# A minibinder for a high-potential iron-sulfur protein

How can a small protein grip a surface where greasy side chains lie right beside charged ones? Covering hydrocarbon is usually favorable, but covering a charge strips away its water, a cost that a suitable partner must repay. That was the problem posed by this site on a high-potential iron-sulfur protein from a Myxococcales bacterium.

Target sequence: MATVLIAPSALLGCGKKSLTCTDTAGLSADEVNMRTVLGYVDLSGDPAKPCSTCQLYKPAAPDQCGGCQIMKGPVHPAGTCKSWAKKA

Starting binder, 83 residues: QSLRERRRRDEREFLRILDRYAERFARVAVEWPDAGLGRARFIDIYEKLYEKNYGYASPRATRMIEDFYENKVRPLIRRLRAQ

Computed backbone of the complex, before any changes:
């Protein structure tokens, strides 16, 4: 409780090991640039629109990065991008 | 190399990049029609990618992207919808 208040850990990740989905090794330069163009971030600023609720999200195991139908590279379930679209 | 020669090289490379994205974009646009992946979105995304890749905006590149959509992507979308 006090350590969370002192550290801004809720937005930056807390605990022993948090999932991050920013490793783009193996992607070509245009594939990396596409992530930037689509505005991908690992943690959504809008908790109502995480990648996990987007119809374009490709799920993986619960503790792993998923994917996106229109973007290469790992996608955090709590992340988002400009093309977020609610599941139908 | 002249500026014109560099821009022609960038354009040739970018056409190859567009070819790598065309089928996936078309399939996603058909399978998820509510995702808003139409002509305007295609052009917006790939104009920005061109500028990010090469460091300059280009009306020629925009026309190239528009032509690519009309000649390659739109026919793919139409064919996939007919299946």
């Amino acid at each position: 409780m006090a350590t969370v208040l002192i550290a801004p850990s809720a937005l930056l990740g807390c605990g022993k090991k948090s999932l991050t989905c920013t490793d783009t090794a193996g992607l070509s330069a245009d594939e990396v640039n596409m992530r930037t163009v689509l505005g991908y971030v690992d943690l959504s600023g809008d908790p109502a629109k995480p990648c996990s609720t987007c119809q374009l999200y490709k799920p993986a195991a619960p503790d792993q990065c998923g994917g996106c139908q229109i973007m290469k590279g790992p996608v955090h379930p709590a992340g988002t991008c400009k093309s977020w679209a609610k599941k139908a | 190399q002249s500026l014109r020669e560099r821009r022609r090289r960038d354009e040739r490379e970018f056409l190859r990049i567009l070819d790598r994205y065309a089928e996936r974009f078309a399939r996603v646009a058909v399978e998820w029609p509510d995702a808003g992946l139409g002509r305007a979105r295609f052009i917006d995304i790939y104009e920005k990618l061109y500028e990010k890749n090469y460091g300059y905006a280009s009306p020629r590149a925009t026309r190239m992207i528009e032509d690519f959509y009309e000649n390659k992507v739109r026919p793919l979308i139409r064919r996939l919808r007919a299946q």

All structures and outcomes here came from computation, with effects judged from modelled interfaces and never measured in the laboratory.

On the target, a helical stretch presented acidic Asp30 and Glu31, polar Asn33, and nonpolar Met34, Val37 and Leu38. Nearby loops supplied Gln55, Leu56, Gln69 and Ile70. The binder met them with two helices and a connecting loop. Each design was built on, and compared with, the best one so far, which I will call the baseline.

## The helices at Asp30, Met34 and Ile70

We began with aspartate in place of the binder's Asn53, which was predicted to bind much more weakly. Asn53, on the second helix, had hydrogen-bonded to the target's Asn33, and the variant yielded no reliable pose. Aspartate has nearly the same shape but carries a negative charge, which may have been unwelcome near the target's Asp30.

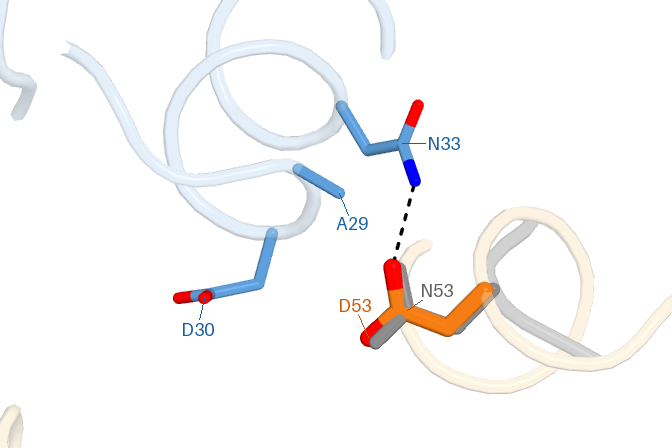
Aspartate in place of Asn53 near Ala29, Asp30 and Asn33, with the old side chain gray, the new one orange and target residues blue. Dashes in these pictures mark polar contacts in a single prediction; the description keeps to bonds found in a majority of the models.

Next came phenylalanine in place of Tyr46 and leucine in place of Asn53, and this design was predicted to bind more tightly. Phe46, also on the second helix, still lay against the target's Met34 without the hydroxyl. Leu53 traded the hydrogen bond to Asn33 for packing on the target's Ala29 and Asp30. Either substitution could have been responsible, and both entered the baseline.

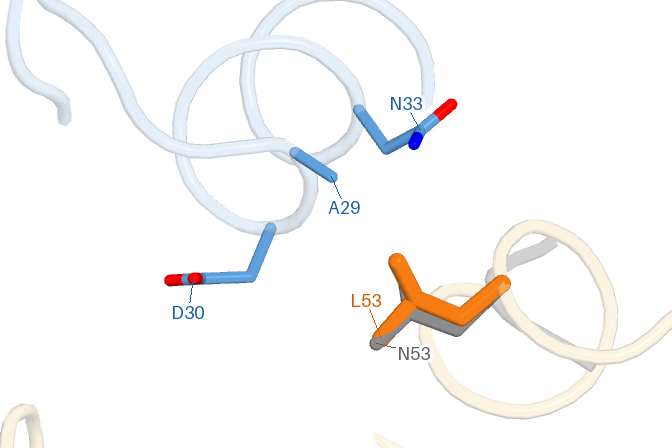
Leucine in place of Asn53, beside the target's Ala29, Asp30 and Asn33.

With alanine in place of Val28, on the binder's first helix, predicted binding was weaker. Alanine still touched the target's Gln69 and Ile70, but the binder's Arg24 exchanged its packing there for backbone hydrogen bonds, and its Trp32 lost packing on Gln69. Valine's extra bulk probably helped this patch fit together.

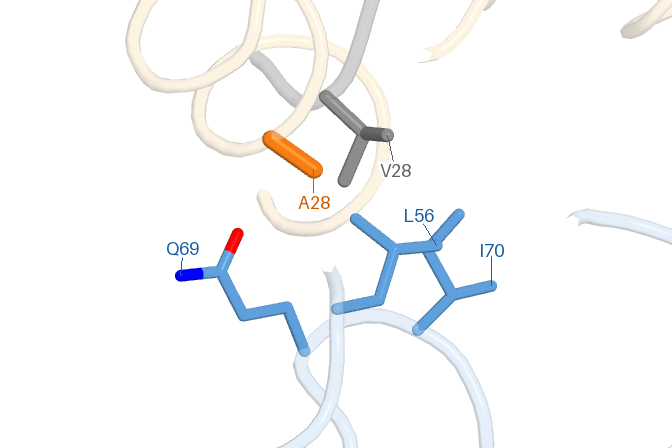
Alanine in place of Val28, with the target's Leu56, Gln69 and Ile70.

A design with leucine in place of Ile45 and arginine in place of Phe46 was expected to bind far more weakly. Both original residues had rested on the target's Met34, with Ile45 also reaching Leu38, and now no convincing complex formed. A charge in that greasy patch was the likelier culprit, though leucine's different branching may have contributed.

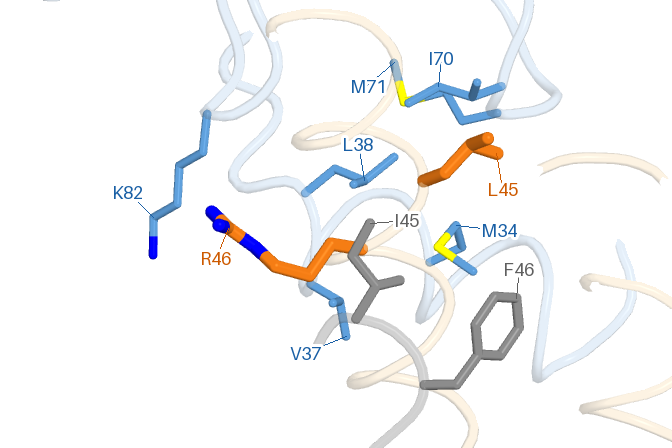
Leucine in place of Ile45 and arginine in place of Phe46, overlaid on the earlier pose near the target's Met34, Val37 and Leu38.

## The flanks at Asp30 and Val37

Histidine in place of Arg20, together with tryptophan in place of Lys48, gave much weaker predicted binding. From the first helix, Arg20 had formed a salt bridge with the target's Asp30 and a hydrogen bond to its Ser28. From the second, Lys48 had leaned on the target's Val37. Rings replaced long, flexible, positive side chains at both places, and the placement of the binder became uncertain.

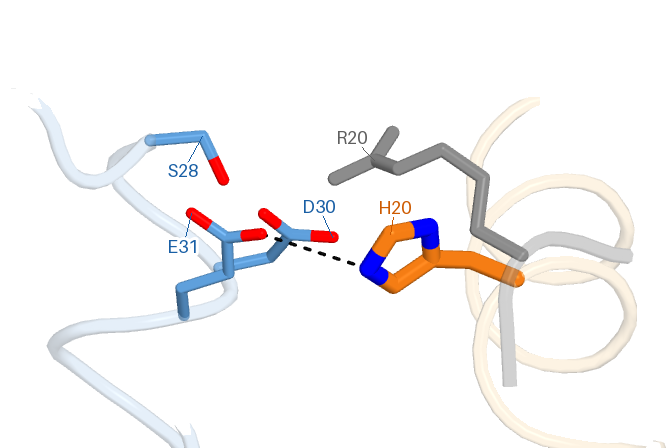
Histidine in place of Arg20, near the target's Ser28, Asp30 and Glu31.

Asparagine in place of Ala35 and tyrosine in place of Lys48 were also predicted to weaken binding greatly, leaving no dependable pose. Ala35, in the binder's loop, had sat against the target's Leu56. A polar amide might have suited that leucine poorly, or a rigid ring might have failed to follow lysine's path over Val37.

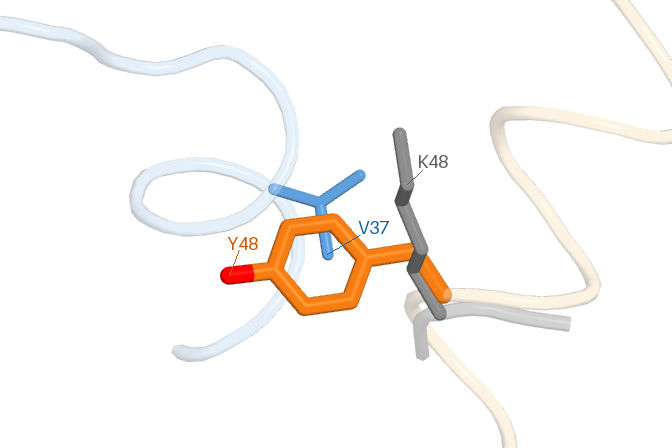
Tyrosine in place of Lys48, next to the target's Val37.

When we had alanine in place of Arg20 and glutamine in place of Phe46, the binder was predicted to hold far more weakly. No trustworthy complex emerged. Alanine could not form the salt bridge to the target's Asp30, and glutamine offered Met34 a polar group instead of a ring, so either loss might have sufficed.

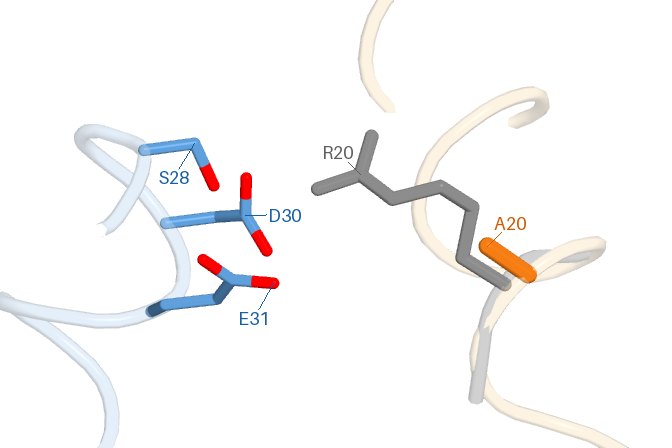
Alanine in place of Arg20, overlaid on the earlier pose with the target's Ser28, Asp30 and Glu31.

For arginine in place of Ile17, the prediction was much weaker binding. This first-helix isoleucine had packed against the target's Asp30, and the variant found no settled pose. Why would a positive charge not help beside an acid? Perhaps it crowded the binder's Arg20, already paired with Asp30, or disturbed the binder's own packing.

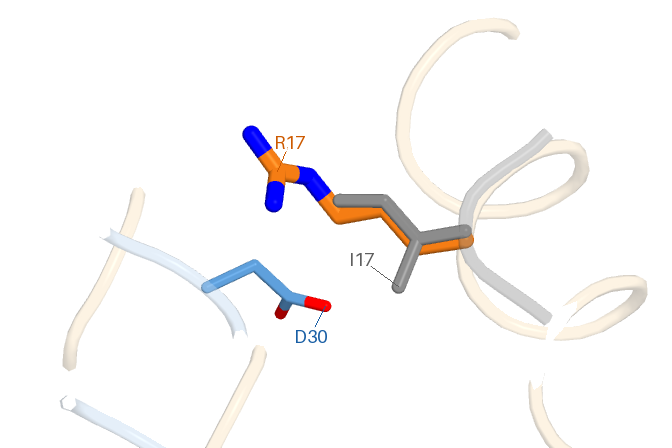
Arginine in place of Ile17, beside the target's Asp30.

## The loop and the central side chains

Threonine in place of Leu37, in the binder's loop, was predicted to bind far more weakly. Leucine had touched the target's Ile70, whereas the shorter, more polar threonine kept no consistent contact. The binder's Trp32 also lost its hydrogen bond to the Gln55 backbone, and Ala35 left Leu56. That suggested Leu37 helped to seat the whole loop.

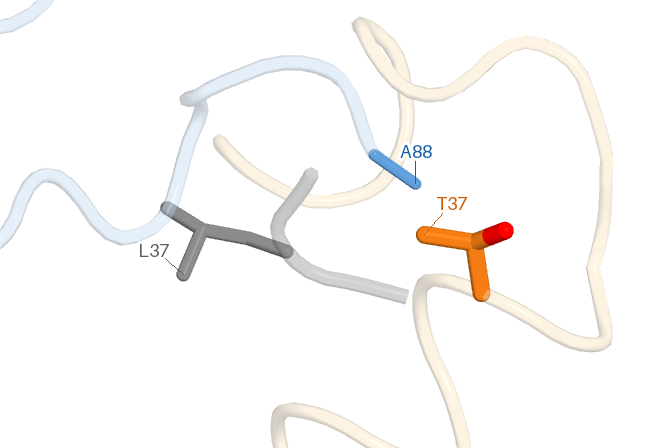
Threonine in place of Leu37, with the old binder overlaid on the new pose and the target's Ala88 drawn.

The next design had phenylalanine in place of Tyr21 and tyrosine in place of Phe25, and its modelled binding was much weaker. Both positions lay on the first helix. Phe21 kept the packing on the target's Met34 but lacked the hydroxyl that had hydrogen-bonded to Asp30. Tyr25, like its predecessor, only grazed Ile70. The lost bond was a plausible cause, although the hydroxyl added at position 25 could also have been costly.

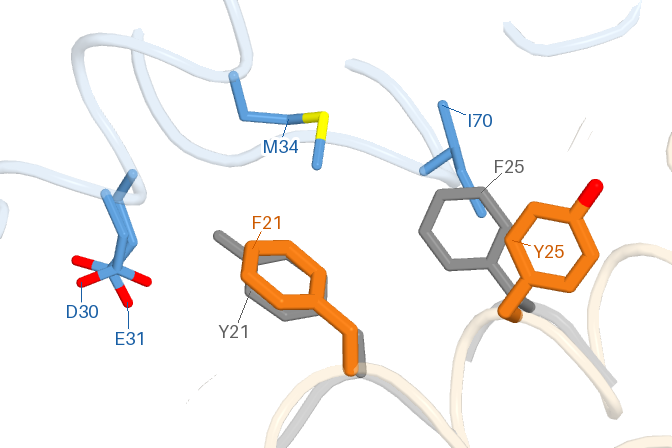
Phenylalanine in place of Tyr21 and tyrosine in place of Phe25, with the target's Asp30, Glu31, Met34 and Ile70.

Combining isoleucine in place of Trp32 with aspartate in place of Leu53 led to weaker predicted binding. Ile32 still packed on the target's Gln55 and Leu56, but gave up tryptophan's hydrogen bond and its contact with Gln69. Asp53 hydrogen-bonded to the target's Asn33, while the binder's Tyr21 lost its bond to Asp30. Aspartate at position 53 could therefore be accommodated here, though possibly at a neighbor's expense.

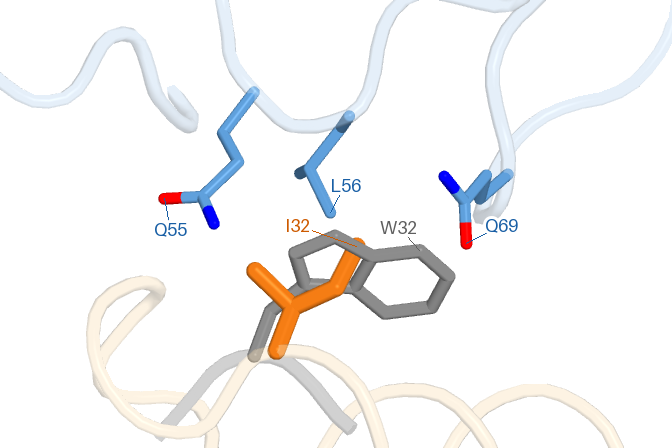
Isoleucine in place of Trp32, among the target's Gln55, Leu56 and Gln69.

With tyrosine in place of Arg20 and methionine in place of Tyr21, the design was expected to bind much more weakly. It could not be positioned with any certainty. The pair removed both the charge and the original hydroxyl that had engaged the target's Asp30, presumably leaving that carboxylate poorly satisfied.

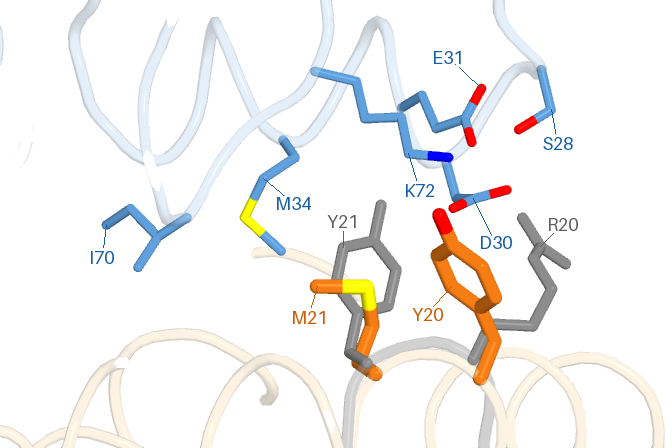
Tyrosine in place of Arg20 and methionine in place of Tyr21, overlaid on the earlier pose near the target's Asp30, Glu31 and Met34.

Phenylalanine in place of Leu49, on the second helix, was predicted to bind more weakly. The ring touched the same target residues as leucine had: Asp30, Asn33, Met34 and Val37. But the binder's Lys48 came away from Val37, and its Leu53 from Ala29 and Asp30, as if the larger side chain had propped the helix off the surface.

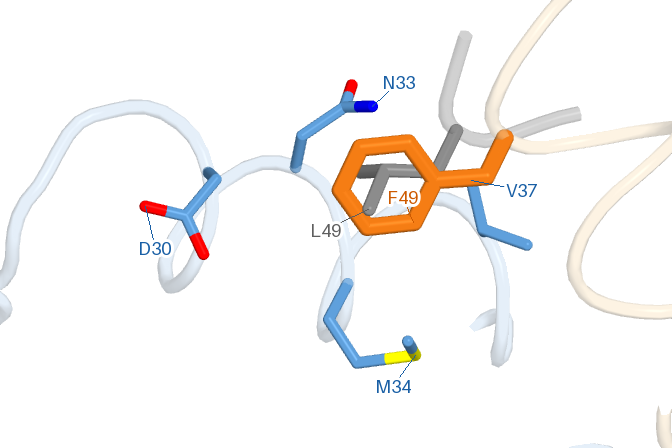
Phenylalanine in place of Leu49, against the target's Asp30, Asn33, Met34 and Val37.

Histidine in place of Trp32 was predicted to bind more tightly. Tryptophan had hydrogen-bonded to the backbone of the target's Gln55. Histidine bonded to both Gln55 and Gln69 while still packing on Gln55 and Leu56. The binder's Asp34 also gained a hydrogen bond to Gln55, though Ala35 lost touch with Leu56. A compact ring able to donate and accept hydrogen bonds seemed well matched to these amides, and His32 joined the baseline.

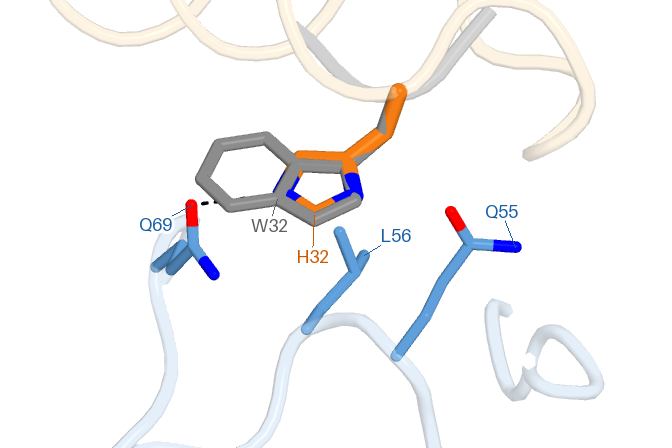
Histidine in place of Trp32, with the target's Gln55, Leu56 and Gln69.

## Around the rim of the interface

Asparagine in place of Arg41, paired with glutamate in place of Leu53, made predicted binding far weaker. Arg41, on the second helix, had hydrogen-bonded to the target's Ser83, and the shorter asparagine made no lasting contact. Glu53 bonded to Asn33 and the Asp30 backbone, but it also brought negative charge up to an acid. Its new hydrogen bonds apparently did not cover the combined costs.

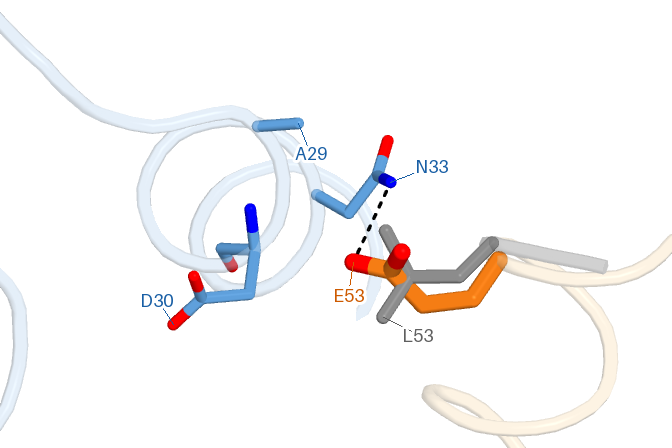
Glutamate in place of Leu53, near the target's Ala29, Asp30 and Asn33.

Then came histidine in place of Arg20 and phenylalanine in place of His32, a design predicted to bind more weakly. His20 exchanged the salt bridge to the target's Asp30 for a hydrogen bond to Glu31. Phe32 packed well enough but could not hydrogen-bond to either glutamine, and the binder's Asp34 lost its bond to Gln55. A pose survived this time, hinting that Trp48 had contributed to the earlier result with His20.

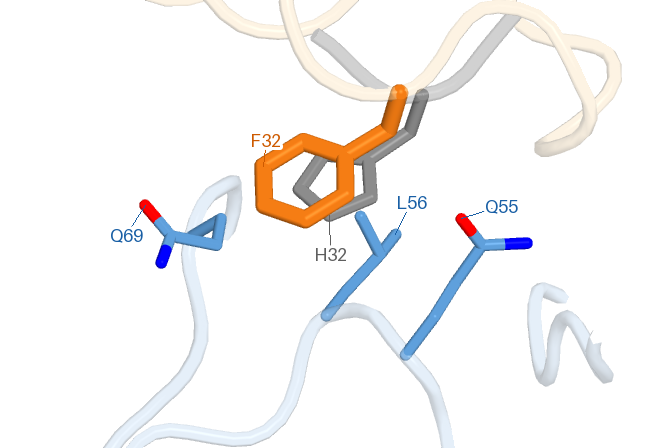
Phenylalanine in place of His32, beside the target's Gln55, Leu56 and Gln69.

Much weaker binding was predicted for leucine in place of Arg24 with alanine in place of Leu49, and no credible pose remained. Arg24 had stretched across the target's Gln69, Ile70 and Lys72, close to that lysine's like charge. Any relief from repulsion was probably outweighed by lost packing, there or where Leu49 had covered the target's helix.

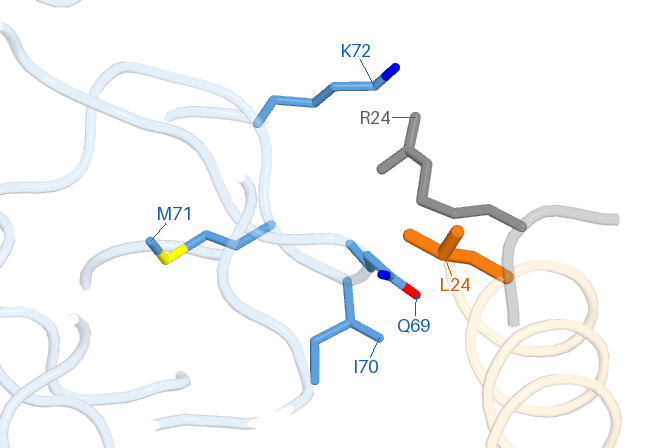
Leucine in place of Arg24, with the target's Gln69, Ile70, Met71 and Lys72.

A design carrying leucine in place of Ile17 and alanine in place of Leu53 was predicted to bind more tightly. Leu17 kept the packing on the target's Asp30, while Ala53 withdrew from Ala29 and Asp30 and merely brushed Asn33. Elsewhere, the binder's Phe25 gained packing on Met34 and its Lys52 on Thr36, although Leu49 left Asp30. The helices may have settled more comfortably, but the contacts did not single out either substitution. Both were carried forward.

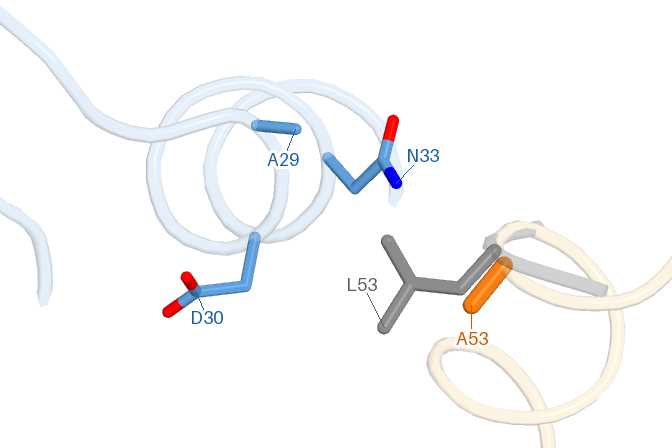
Alanine in place of Leu53, near the target's Ala29, Asp30 and Asn33.

Tryptophan in place of Arg20 and arginine in place of Lys48 were predicted to weaken binding sharply. The binder had no well-defined position. Arginine preserved the charge beside the target's Val37, so I would first suspect the bulky tryptophan, which could not form the salt bridge to Asp30. Neither was tried alone.

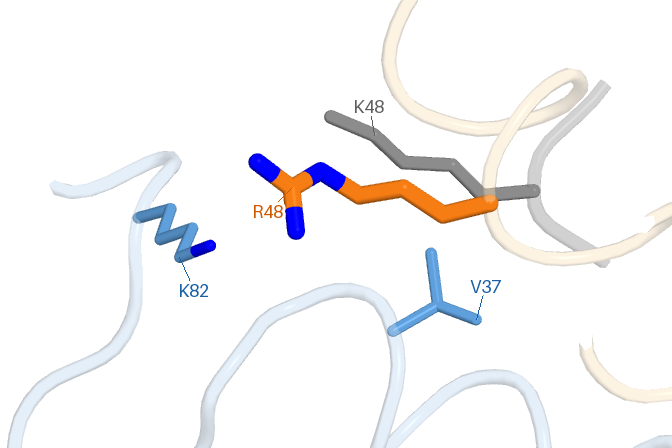
Arginine in place of Lys48, with the target's Val37 and Lys82.

## What this surface asks of a binder

The best design carried leucine in place of Ile17, histidine in place of Trp32, phenylalanine in place of Tyr46 and alanine in place of Asn53. It was predicted to bind much more tightly than the starting binder, with a confidently modelled interface.

Its sequence: QSLRERRRRDEREFLRLLDRYAERFARVAVEHPDAGLGRARFIDIFEKLYEKAYGYASPRATRMIEDFYENKVRPLIRRLRAQ

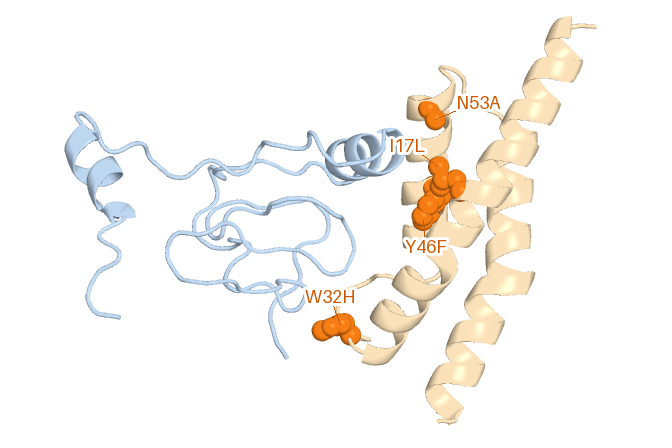
The whole final complex, with the target pale blue, the binder pale orange and the side chains that differ from the start as orange spheres.

The predictions favored a nonpolar center with well-placed polar partners around it. On the binder, Phe25, Ile45, Phe46 and Leu49 covered the target's Met34, with leucine preferred to a ring at position 49. Val28 and Leu37 met the target's Ile70, and shrinking either was unfavorable.

At the target's acidic patch, the models favored Arg20 and Tyr21 as partners for Asp30, an aliphatic residue at position 17, and Arg24, which finally paired with Glu31. Between the target's glutamines, they preferred histidine at position 32. Arg41 and Lys48 seemed worth keeping too, although, like Arg20, Tyr21 and Arg24, they were only ever changed alongside another residue.

Finally, the predictions favored a small, uncharged side chain at position 53. They argued against an acid there, against polar groups in place of the packing on Met34, and against giving up the salt bridge to Asp30.